Researcher: The target is a MarR family transcriptional regulator from Haloferax: MTPEQGGHTPLSPRAKQAFEHLQPIIDEYESGMPVTDARQQLQSADQDPDAVDELLNKGYLYEVEGRVYVT

The starting nanobody, numbered sequentially along its chain, is: QVQLQESGGGLVQPGGSLRLSCAASGFTFSDHFMSWVRQAPGEGREWVSVINPFNGRAVYVDSVKGRFTIARDNVKNTLYLLMDSLKSDDTAVYYCAKYSGYRHRSENAYWGQGTQVTVSS

Structure prediction before any mutation:
């Protein structure tokens, strides 16, 4: 089975908006951003917190031990 | 027929060093996130480190930062864990793990048989 390429599958408009918001914040974390904080960031910005799931499914982010990182 | 075979464990004194190896076959090694996970006696599995196949960036659990180094050799299809400054708390069976997706959870990993590391004075 071929692994999914990170960041090559097009994002929906809501997930693209979410990635643009989250990426610079996550890049400031040395130890990754807690997934719950990532969802709260989106909700506070009046965006869909479930966009985090699309970002993970399409490989724009990856998750280890409840924290997300930019792929 | 994913196969992961860990080796290189042993008995070592505190402050010592070991290099663990994980020989991989049955998948395209260079395309997958790989990690080390350990299990101390009577405890659950603890994630130790992961290496990003796309940019080579490594992430570690805080307790091993500065002491352990994860590395991969895509020619030999081998994952390594270089362990320095070993402590008794590092005693565990060490497993390498392969992930097919971007959510790296125990239930979504393929595991090797493990190699025992024992740190005692």
């Amino acid at each position: 089975m071929t692994p999914e390429q990170g960041g090559h599958t097009p994002l929906s408009p809501r997930a693209k908006q979410a990635f643009e918001h989250l990426q610079p914040i996550i890049d400031e974390y040395e130890s990754g951003m807690p997934v719950t904080d990532a969802r709260q960031q989106l909700q506070s910005a009046d965006q869909d917190p479930d966009a985090v799931d699309e970002l993970l499914n399409k490989g724009y982010l990856y998750e280890v031990e409840g924290r997300v990182y930019v792929t | 027929q994913v196969q992961l075979q860990e080796s290189g464990g042993g008995l070592v004194q505190p402050g010592g060093s070991l290099r663990l190896s994980c020989a991989a076959s049955g998948f395209t090694f260079s395309d997958h996130f790989m990690s080390w996970v350990r299990q101390a006696p009577g405890e659950g599995r603890e994630w130790v480190s992961v290496i990003n196949p796309f940019n080579g960036r490594a992430v570690y659990v805080d307790s091993v930062k500065g002491r352990f180094t994860i590395a991969r050799d895509n020619v030999k299809n081998t994952l390594y864990l270089l362990m320095d400054s070993l402590k008794s708390d590092d005693t565990a069976v060490y497993y390498c793990a392969k992930y097919s997706g971007y959510r790296h959870r125990s239930e979504n990993a393929y595991w090797g048989q493990g190699t025992q590391v024992t740190v005692s004075s």

Modeller: All the structures and outcomes here are computed predictions, not measurements.

Researcher: The first variant has phenylalanine in place of Tyr102 and isoleucine in place of His104, both in CDR3. Tyr102 hydrogen-bonds to the target's backbone at Glu4 and Gly6, and His104 rests on target Tyr62 and Val64. What happens?

Modeller: The pair is predicted to stabilize the complex greatly, and this variant becomes the baseline. Phe102 lies against target Gly6, Gly59 and Tyr62, and Ile104 against Glu63 and Val64. Both keep their backbone hydrogen bonds with target Glu63. This patch seems to favor nonpolar side chains, though neither mutation can be credited alone.

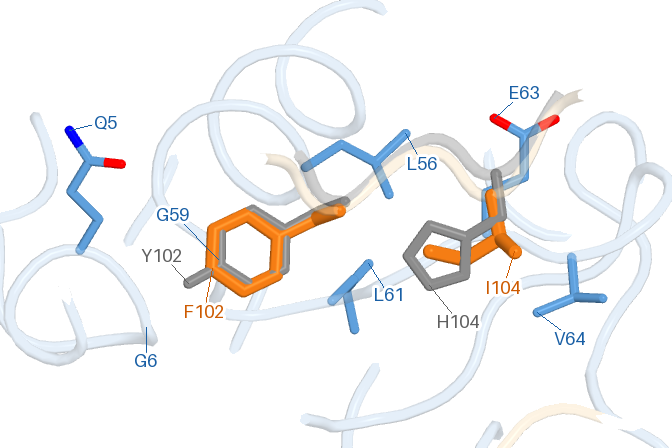
Phenylalanine in place of Tyr102 and isoleucine in place of His104, with old side chains gray, new ones orange, and target residues, including Gly6, Gly59, Glu63 and Val64, blue. Throughout, dashed lines are the polar contacts of just the one model drawn; the description keeps to bonds found in a majority of the models.

Researcher: What about glycine in place of Phe54, glutamine in place of Asn55 and leucine in place of Phe102? In CDR2, Phe54 touches target Pro3 and Thr71, while Asn55 grazes Thr71.

Modeller: They are predicted to destabilize the complex greatly. The binder shifts, positions 54 and 55 make no lasting contact, and Leu102 meets target Pro3 and Tyr62 but neither glycine. Losing the ring at 102 may matter, but the mutations cannot be separated.

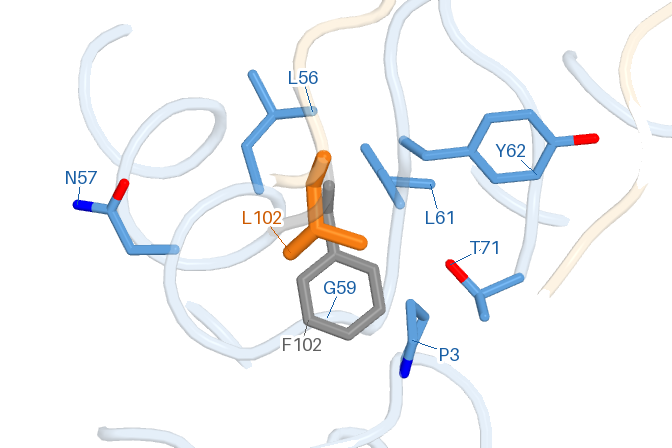
Leucine in place of Phe102, with target Pro3, Gly59 and Tyr62.

Researcher: Ser106 in CDR3 has no consistent contact with the target. What does leucine in place of Ser106 do?

Modeller: It is predicted to stabilize the complex and joins the baseline. The backbone of Leu106 hydrogen-bonds to target Glu65, while binder Asn52, Phe54 and Arg57 gain contacts with target Tyr62, Gln5 and Tyr69, respectively. Since the new bond uses the backbone, leucine may act indirectly, by settling the loop.

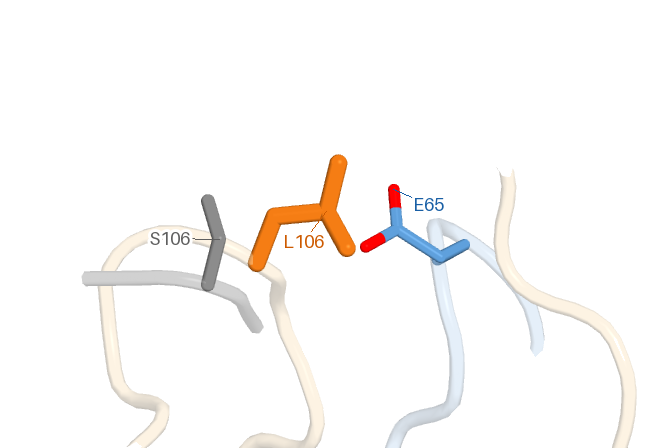
Leucine in place of Ser106, beside target Glu65.

Researcher: And tryptophan in place of Val59 with leucine in place of Phe102? Val59, in CDR2, sits against target Val64 and Tyr69, and Phe102 against Gly6, Gly59 and Tyr62.

Modeller: A large destabilization is predicted. No reliable binding arrangement emerges, so contacts cannot explain it. Tryptophan may be too bulky at 59, and leucine may be a poor substitute for a flat ring.

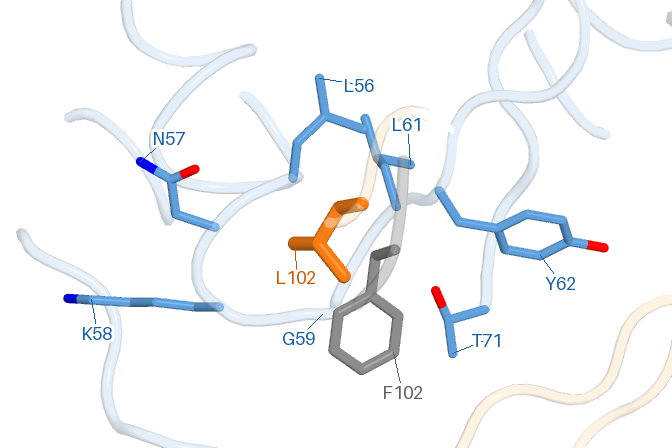
Leucine in place of Phe102, near target Leu56, Gly59 and Tyr62.

Researcher: How does glycine in place of Phe102 fare by itself, at that same patch?

Modeller: It is predicted to destabilize the complex severely. The backbone bond with target Glu63 survives, but the ring's packing disappears, as does the salt bridge from binder Arg103 to target Asp53. Backbone pairing apparently needs side-chain support, and glycine may also loosen the loop.

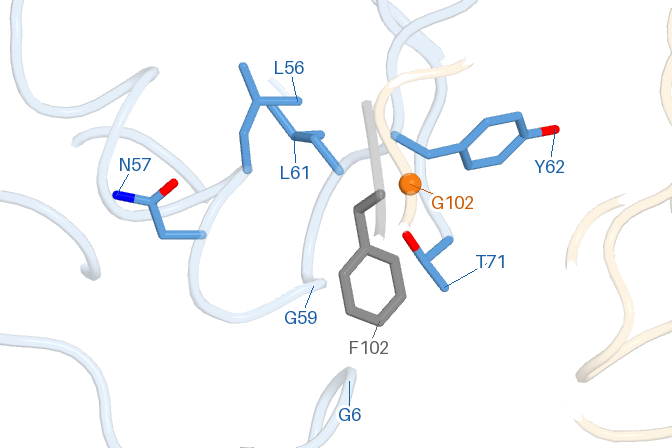
Glycine in place of Phe102, with target Gly6, Gly59 and Tyr62.

Researcher: Take glutamine in place of Asp31, leucine in place of Asn52 and tyrosine in place of Leu106. Asp31 in CDR1 brushes target Pro3, Asn52 touches target Tyr62, and Leu106 bonds through its backbone to target Glu65.

Modeller: Together they are predicted to stabilize the complex, and all three enter the baseline. Gln31 only skims target Pro3 and Glu4, Leu52 rests on target Tyr62, and Tyr106 adds packing against target Glu65 while keeping the backbone bond. Binder Arg57 and Asp62 gain hydrogen bonds to target Thr71 and Ser31, though some CDR2 packing is lost. Better coverage of target Tyr62 and Glu65 could explain the gain, but no mutation is isolated.

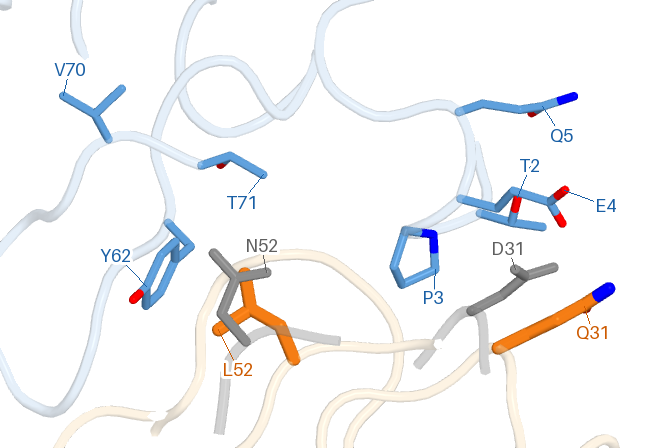
Leucine in place of Asn52 and glutamine in place of Asp31, with target Pro3, Glu4 and Tyr62.

Researcher: That bond from Arg57 in CDR2 reaches the backbone of target Thr71. What follows from asparagine in place of Arg57?

Modeller: Predicted stability is about the same, so the baseline keeps arginine. Asn57 makes no persistent contact, suggesting that the bond to the target's last residue contributes little.

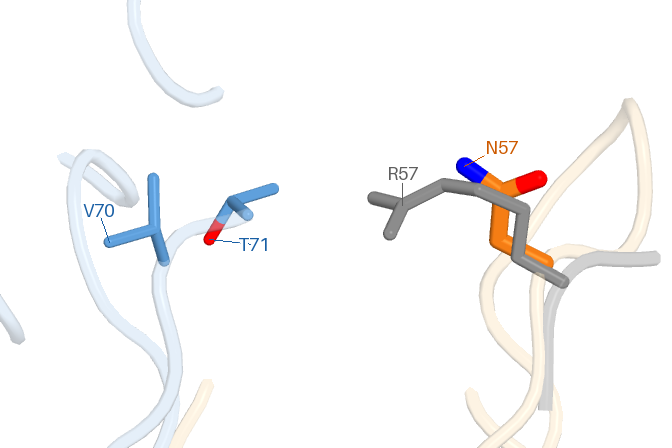
Asparagine in place of Arg57, near target Val70 and Thr71.

Researcher: What of leucine in place of Val50 and aspartate in place of Val59? These CDR2 valines touch target Val64 and Tyr69, respectively.

Modeller: This pair is predicted to destabilize the complex strongly. Both residues now meet target Tyr62 instead, Leu50 by packing and Asp59 by a hydrogen bond, and binder Lys65 loses its bond to target Ser31. Moving a charge out of water onto a largely nonpolar surface is probably costly, though the larger leucine may contribute.

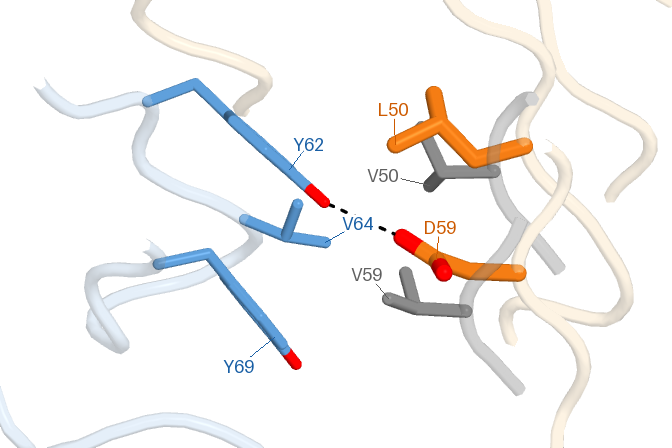
Aspartate in place of Val59 and leucine in place of Val50, with target Tyr62, Val64 and Tyr69.

Researcher: Consider tyrosine in place of Gln31 and aspartate in place of Ile104. Gln31 hardly reaches the target, whereas Ile104 lies on target Glu63 and Val64 and pairs with the backbone of Glu63 and Glu65.

Modeller: The predicted complex is greatly destabilized. The binder shifts, and Tyr31 meets target Glu4 and Gln5. Asp104 still touches target Val64 but brings a negative charge close to Glu65. Repulsion and the loss of a hydrophobic side chain are plausible causes, although Tyr31 may share responsibility.

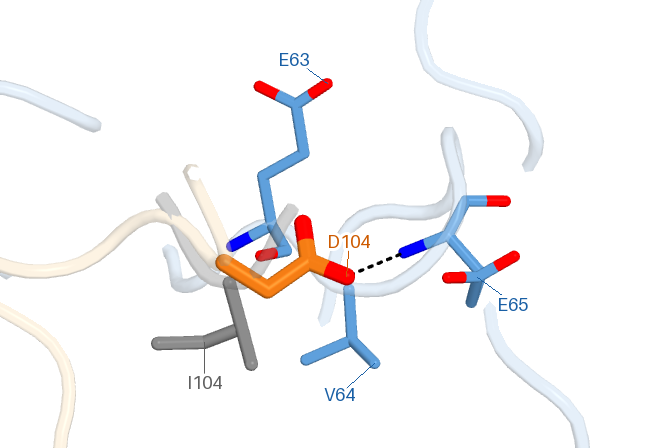
Aspartate in place of Ile104, beside target Glu63, Val64 and Glu65.

Researcher: How about tyrosine in place of Val59 and serine in place of Arg105? Val59 contacts target Tyr69, and Arg105 in CDR3 forms a salt bridge with target Glu63.

Modeller: They are predicted to destabilize the complex greatly. The binder cannot be placed with confidence, leaving no contacts to interpret. Serine cannot form the salt bridge and tyrosine may crowd position 59, but either explanation is conjecture.

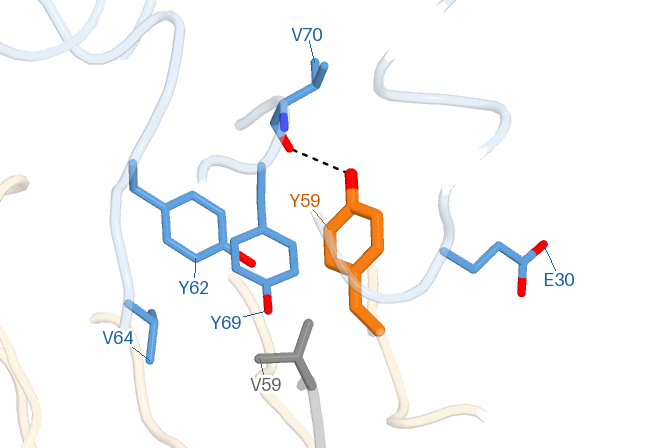
Tyrosine in place of Val59, with target Tyr62, Val64 and Tyr69.

Researcher: Another variant has alanine in place of Val50, aspartate in place of Pro53 and asparagine in place of Phe54. The old CDR2 residues touch target Val64, Pro3 and Glu4, respectively.

Modeller: The prediction is a large destabilization, again without a trustworthy arrangement to explain it. Alanine offers less packing surface, and aspartate removes proline's rigidity while adding charge near an acidic target residue. Either might matter.

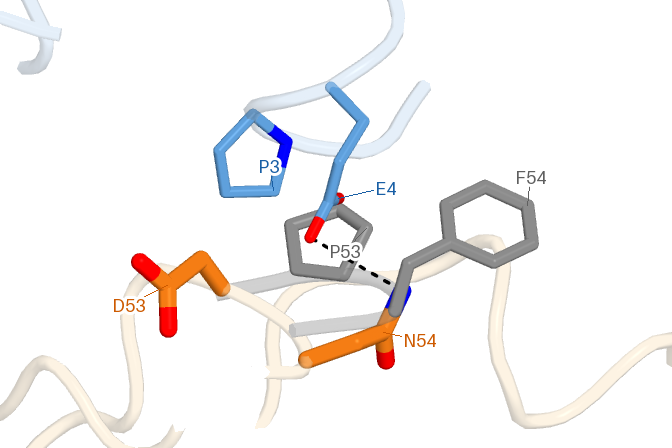
Asparagine in place of Phe54 and aspartate in place of Pro53, near target Pro3 and Glu4.

Researcher: What does asparagine in place of Ile104 do alone, where isoleucine covers target Glu63 and Val64?

Modeller: It is predicted to destabilize the complex sharply. Asn104 touches target Val64 and hydrogen-bonds to Glu65, yet the binder shifts, and its Phe33 and Phe54 lose contact with target Pro3 and Glu4. Asparagine is neutral, so repulsion need not be the whole story for aspartate. The position appears to need a hydrophobic side chain.

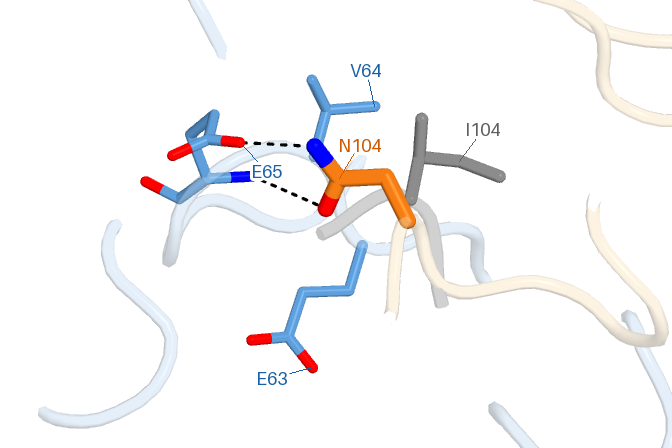
Asparagine in place of Ile104, with target Glu63, Val64 and Glu65.

Researcher: In the current baseline, Phe102 touches target Met1, Pro3, Gly6, Gly59 and Tyr62. What does glycine in place of Phe102 do in this setting?

Modeller: Here too, it is predicted to destabilize the complex greatly. Gly102 makes backbone bonds with target Leu56 and Glu63, but the ring's contacts vanish, and binder Val50 and Val59 lose their packing. Binder Arg103 also comes close to the like-charged target Arg39. The ring probably helps seat the wider interface.

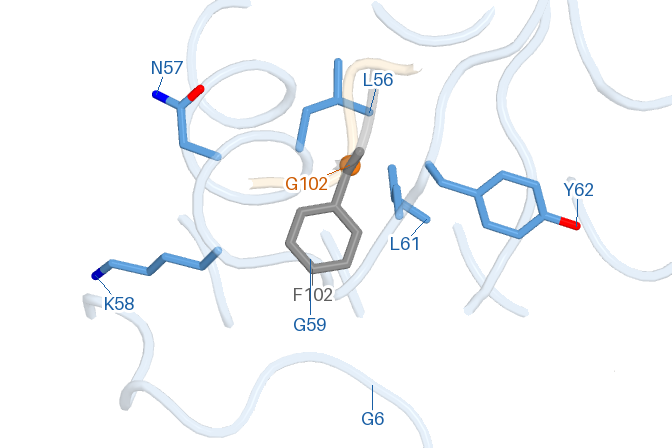
Glycine in place of Phe102, near target Gly6, Leu56, Gly59 and Tyr62.

Researcher: And serine in place of Phe33, leucine in place of Val59 and histidine in place of Arg105? Phe33 in CDR1 lies on target Pro3 and Tyr62, Val59 meets target Tyr69, and Arg105 pairs with target Glu63.

Modeller: Strong destabilization is predicted. Ser33 has no regular contact, while Leu59 spreads over target Tyr62, Val64 and Tyr69. His105 touches and hydrogen-bonds to target Glu63 without a salt bridge. Losing an aromatic contact and a charge pair could be responsible, but leucine's share is unknown.

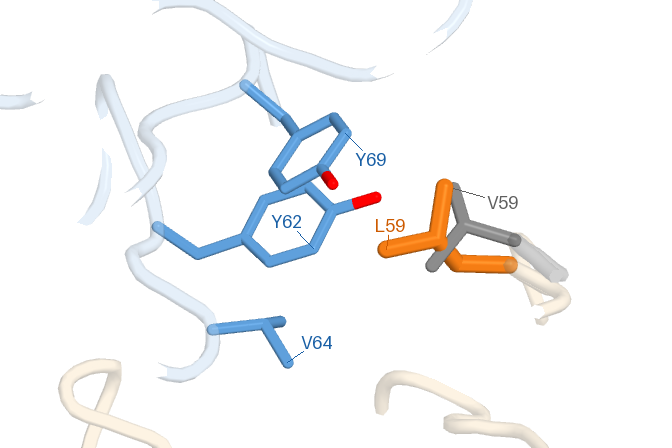
Leucine in place of Val59, with target Tyr62, Val64 and Tyr69.

Researcher: Binder Phe54 leans on target Glu4. What happens with threonine in place of Phe54?

Modeller: Predicted stability is essentially unchanged, and the baseline stays. Thr54 only grazes target Glu4, so the ring's contact seems to add little.

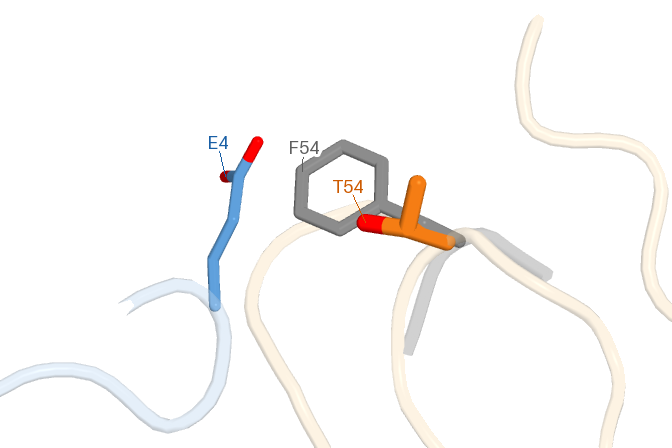
Threonine in place of Phe54, beside target Glu4.

Researcher: And asparagine in place of Phe54, at that same contact?

Modeller: It is predicted neither to stabilize nor to destabilize the complex appreciably, so phenylalanine remains. Asn54 just brushes target Glu4. This suggests that the earlier loss with Ala50, Asp53 and Asn54 in the binder arises from the first two or from the combination.

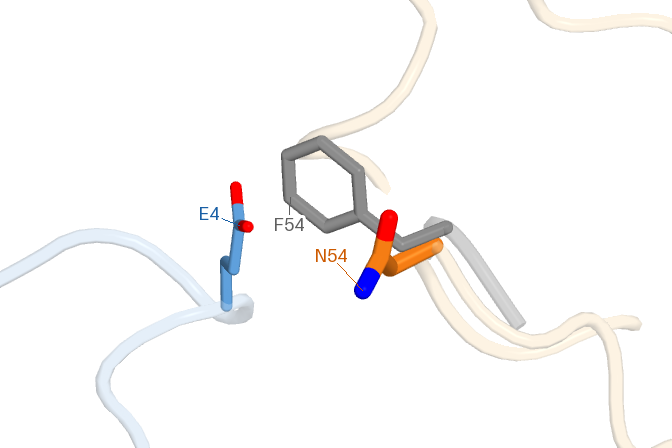
Asparagine in place of Phe54, beside target Glu4.

Researcher: Leu52 in CDR2 rests against target Tyr62. How does tryptophan in place of Leu52 fare?

Modeller: That mutation is predicted to destabilize the complex greatly. Trp52 still touches target Tyr62, while binder Lys65 loses its hydrogen bond to target Ser31. The larger ring may nudge the binder out of position, but the contacts do not fully explain so large an effect.

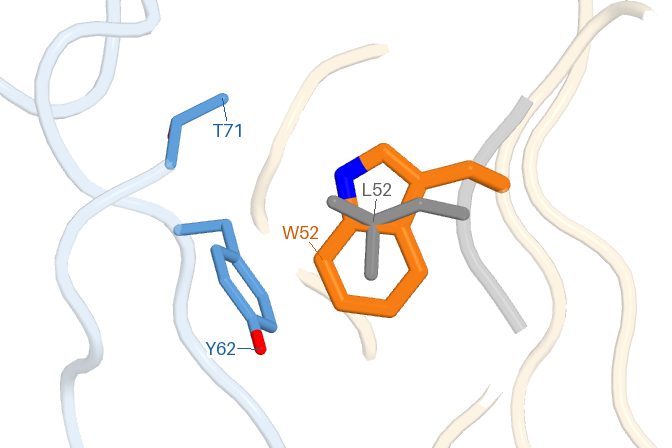
Tryptophan in place of Leu52, with target Tyr62 and Thr71.

Researcher: Which design is best overall?

Modeller: The baseline carrying Gln31, Leu52, Phe102, Ile104 and Tyr106. Relative to the start, these mutations together are predicted to stabilize the complex greatly, and the interface is modelled with confidence. Its sequence is: QVQLQESGGGLVQPGGSLRLSCAASGFTFSQHFMSWVRQAPGEGREWVSVILPFNGRAVYVDSVKGRFTIARDNVKNTLYLLMDSLKSDDTAVYYCAKYSGFRIRYENAYWGQGTQVTVSS

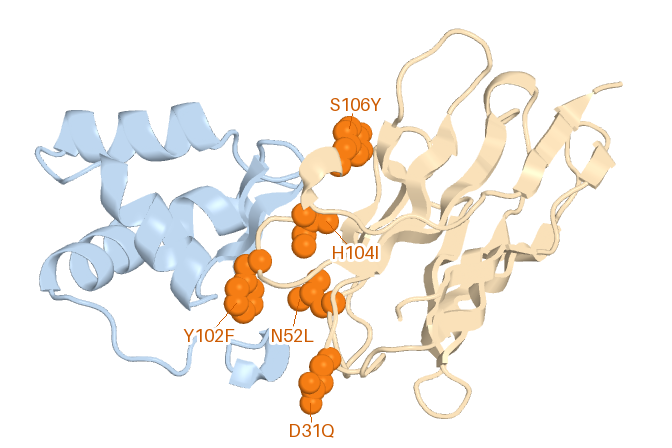
The whole final complex, with the target pale blue, the binder pale orange and side chains that differ from the start as orange spheres.

Researcher: What does this target want from a binder?

Modeller: The predictions favor a CDR3 that pairs its backbone with target Glu63 and Glu65, supported by nonpolar side chains. The clearest cases are phenylalanine at 102, against target Gly6, Gly59 and Tyr62, and isoleucine at 104, against target Val64. Leucine or tyrosine suits 106, and a medium-sized residue such as leucine suits 52.

The favored design also keeps binder Phe33 on target Pro3 and Tyr62, compact valines at 50 and 59 on target Val64 and Tyr69, and binder Arg105 paired with target Glu63, although the evidence for these comes only from combined mutations. Binder positions 54 and 57 tolerate the smaller polar residues tried there.

The predictions argue against glycine at 102, polar or acidic side chains at 104, tryptophan at 52 and, less certainly, bulk or charge at 59. In these variants, new hydrogen bonds do not appear to make up for lost nonpolar packing at the center of the interface.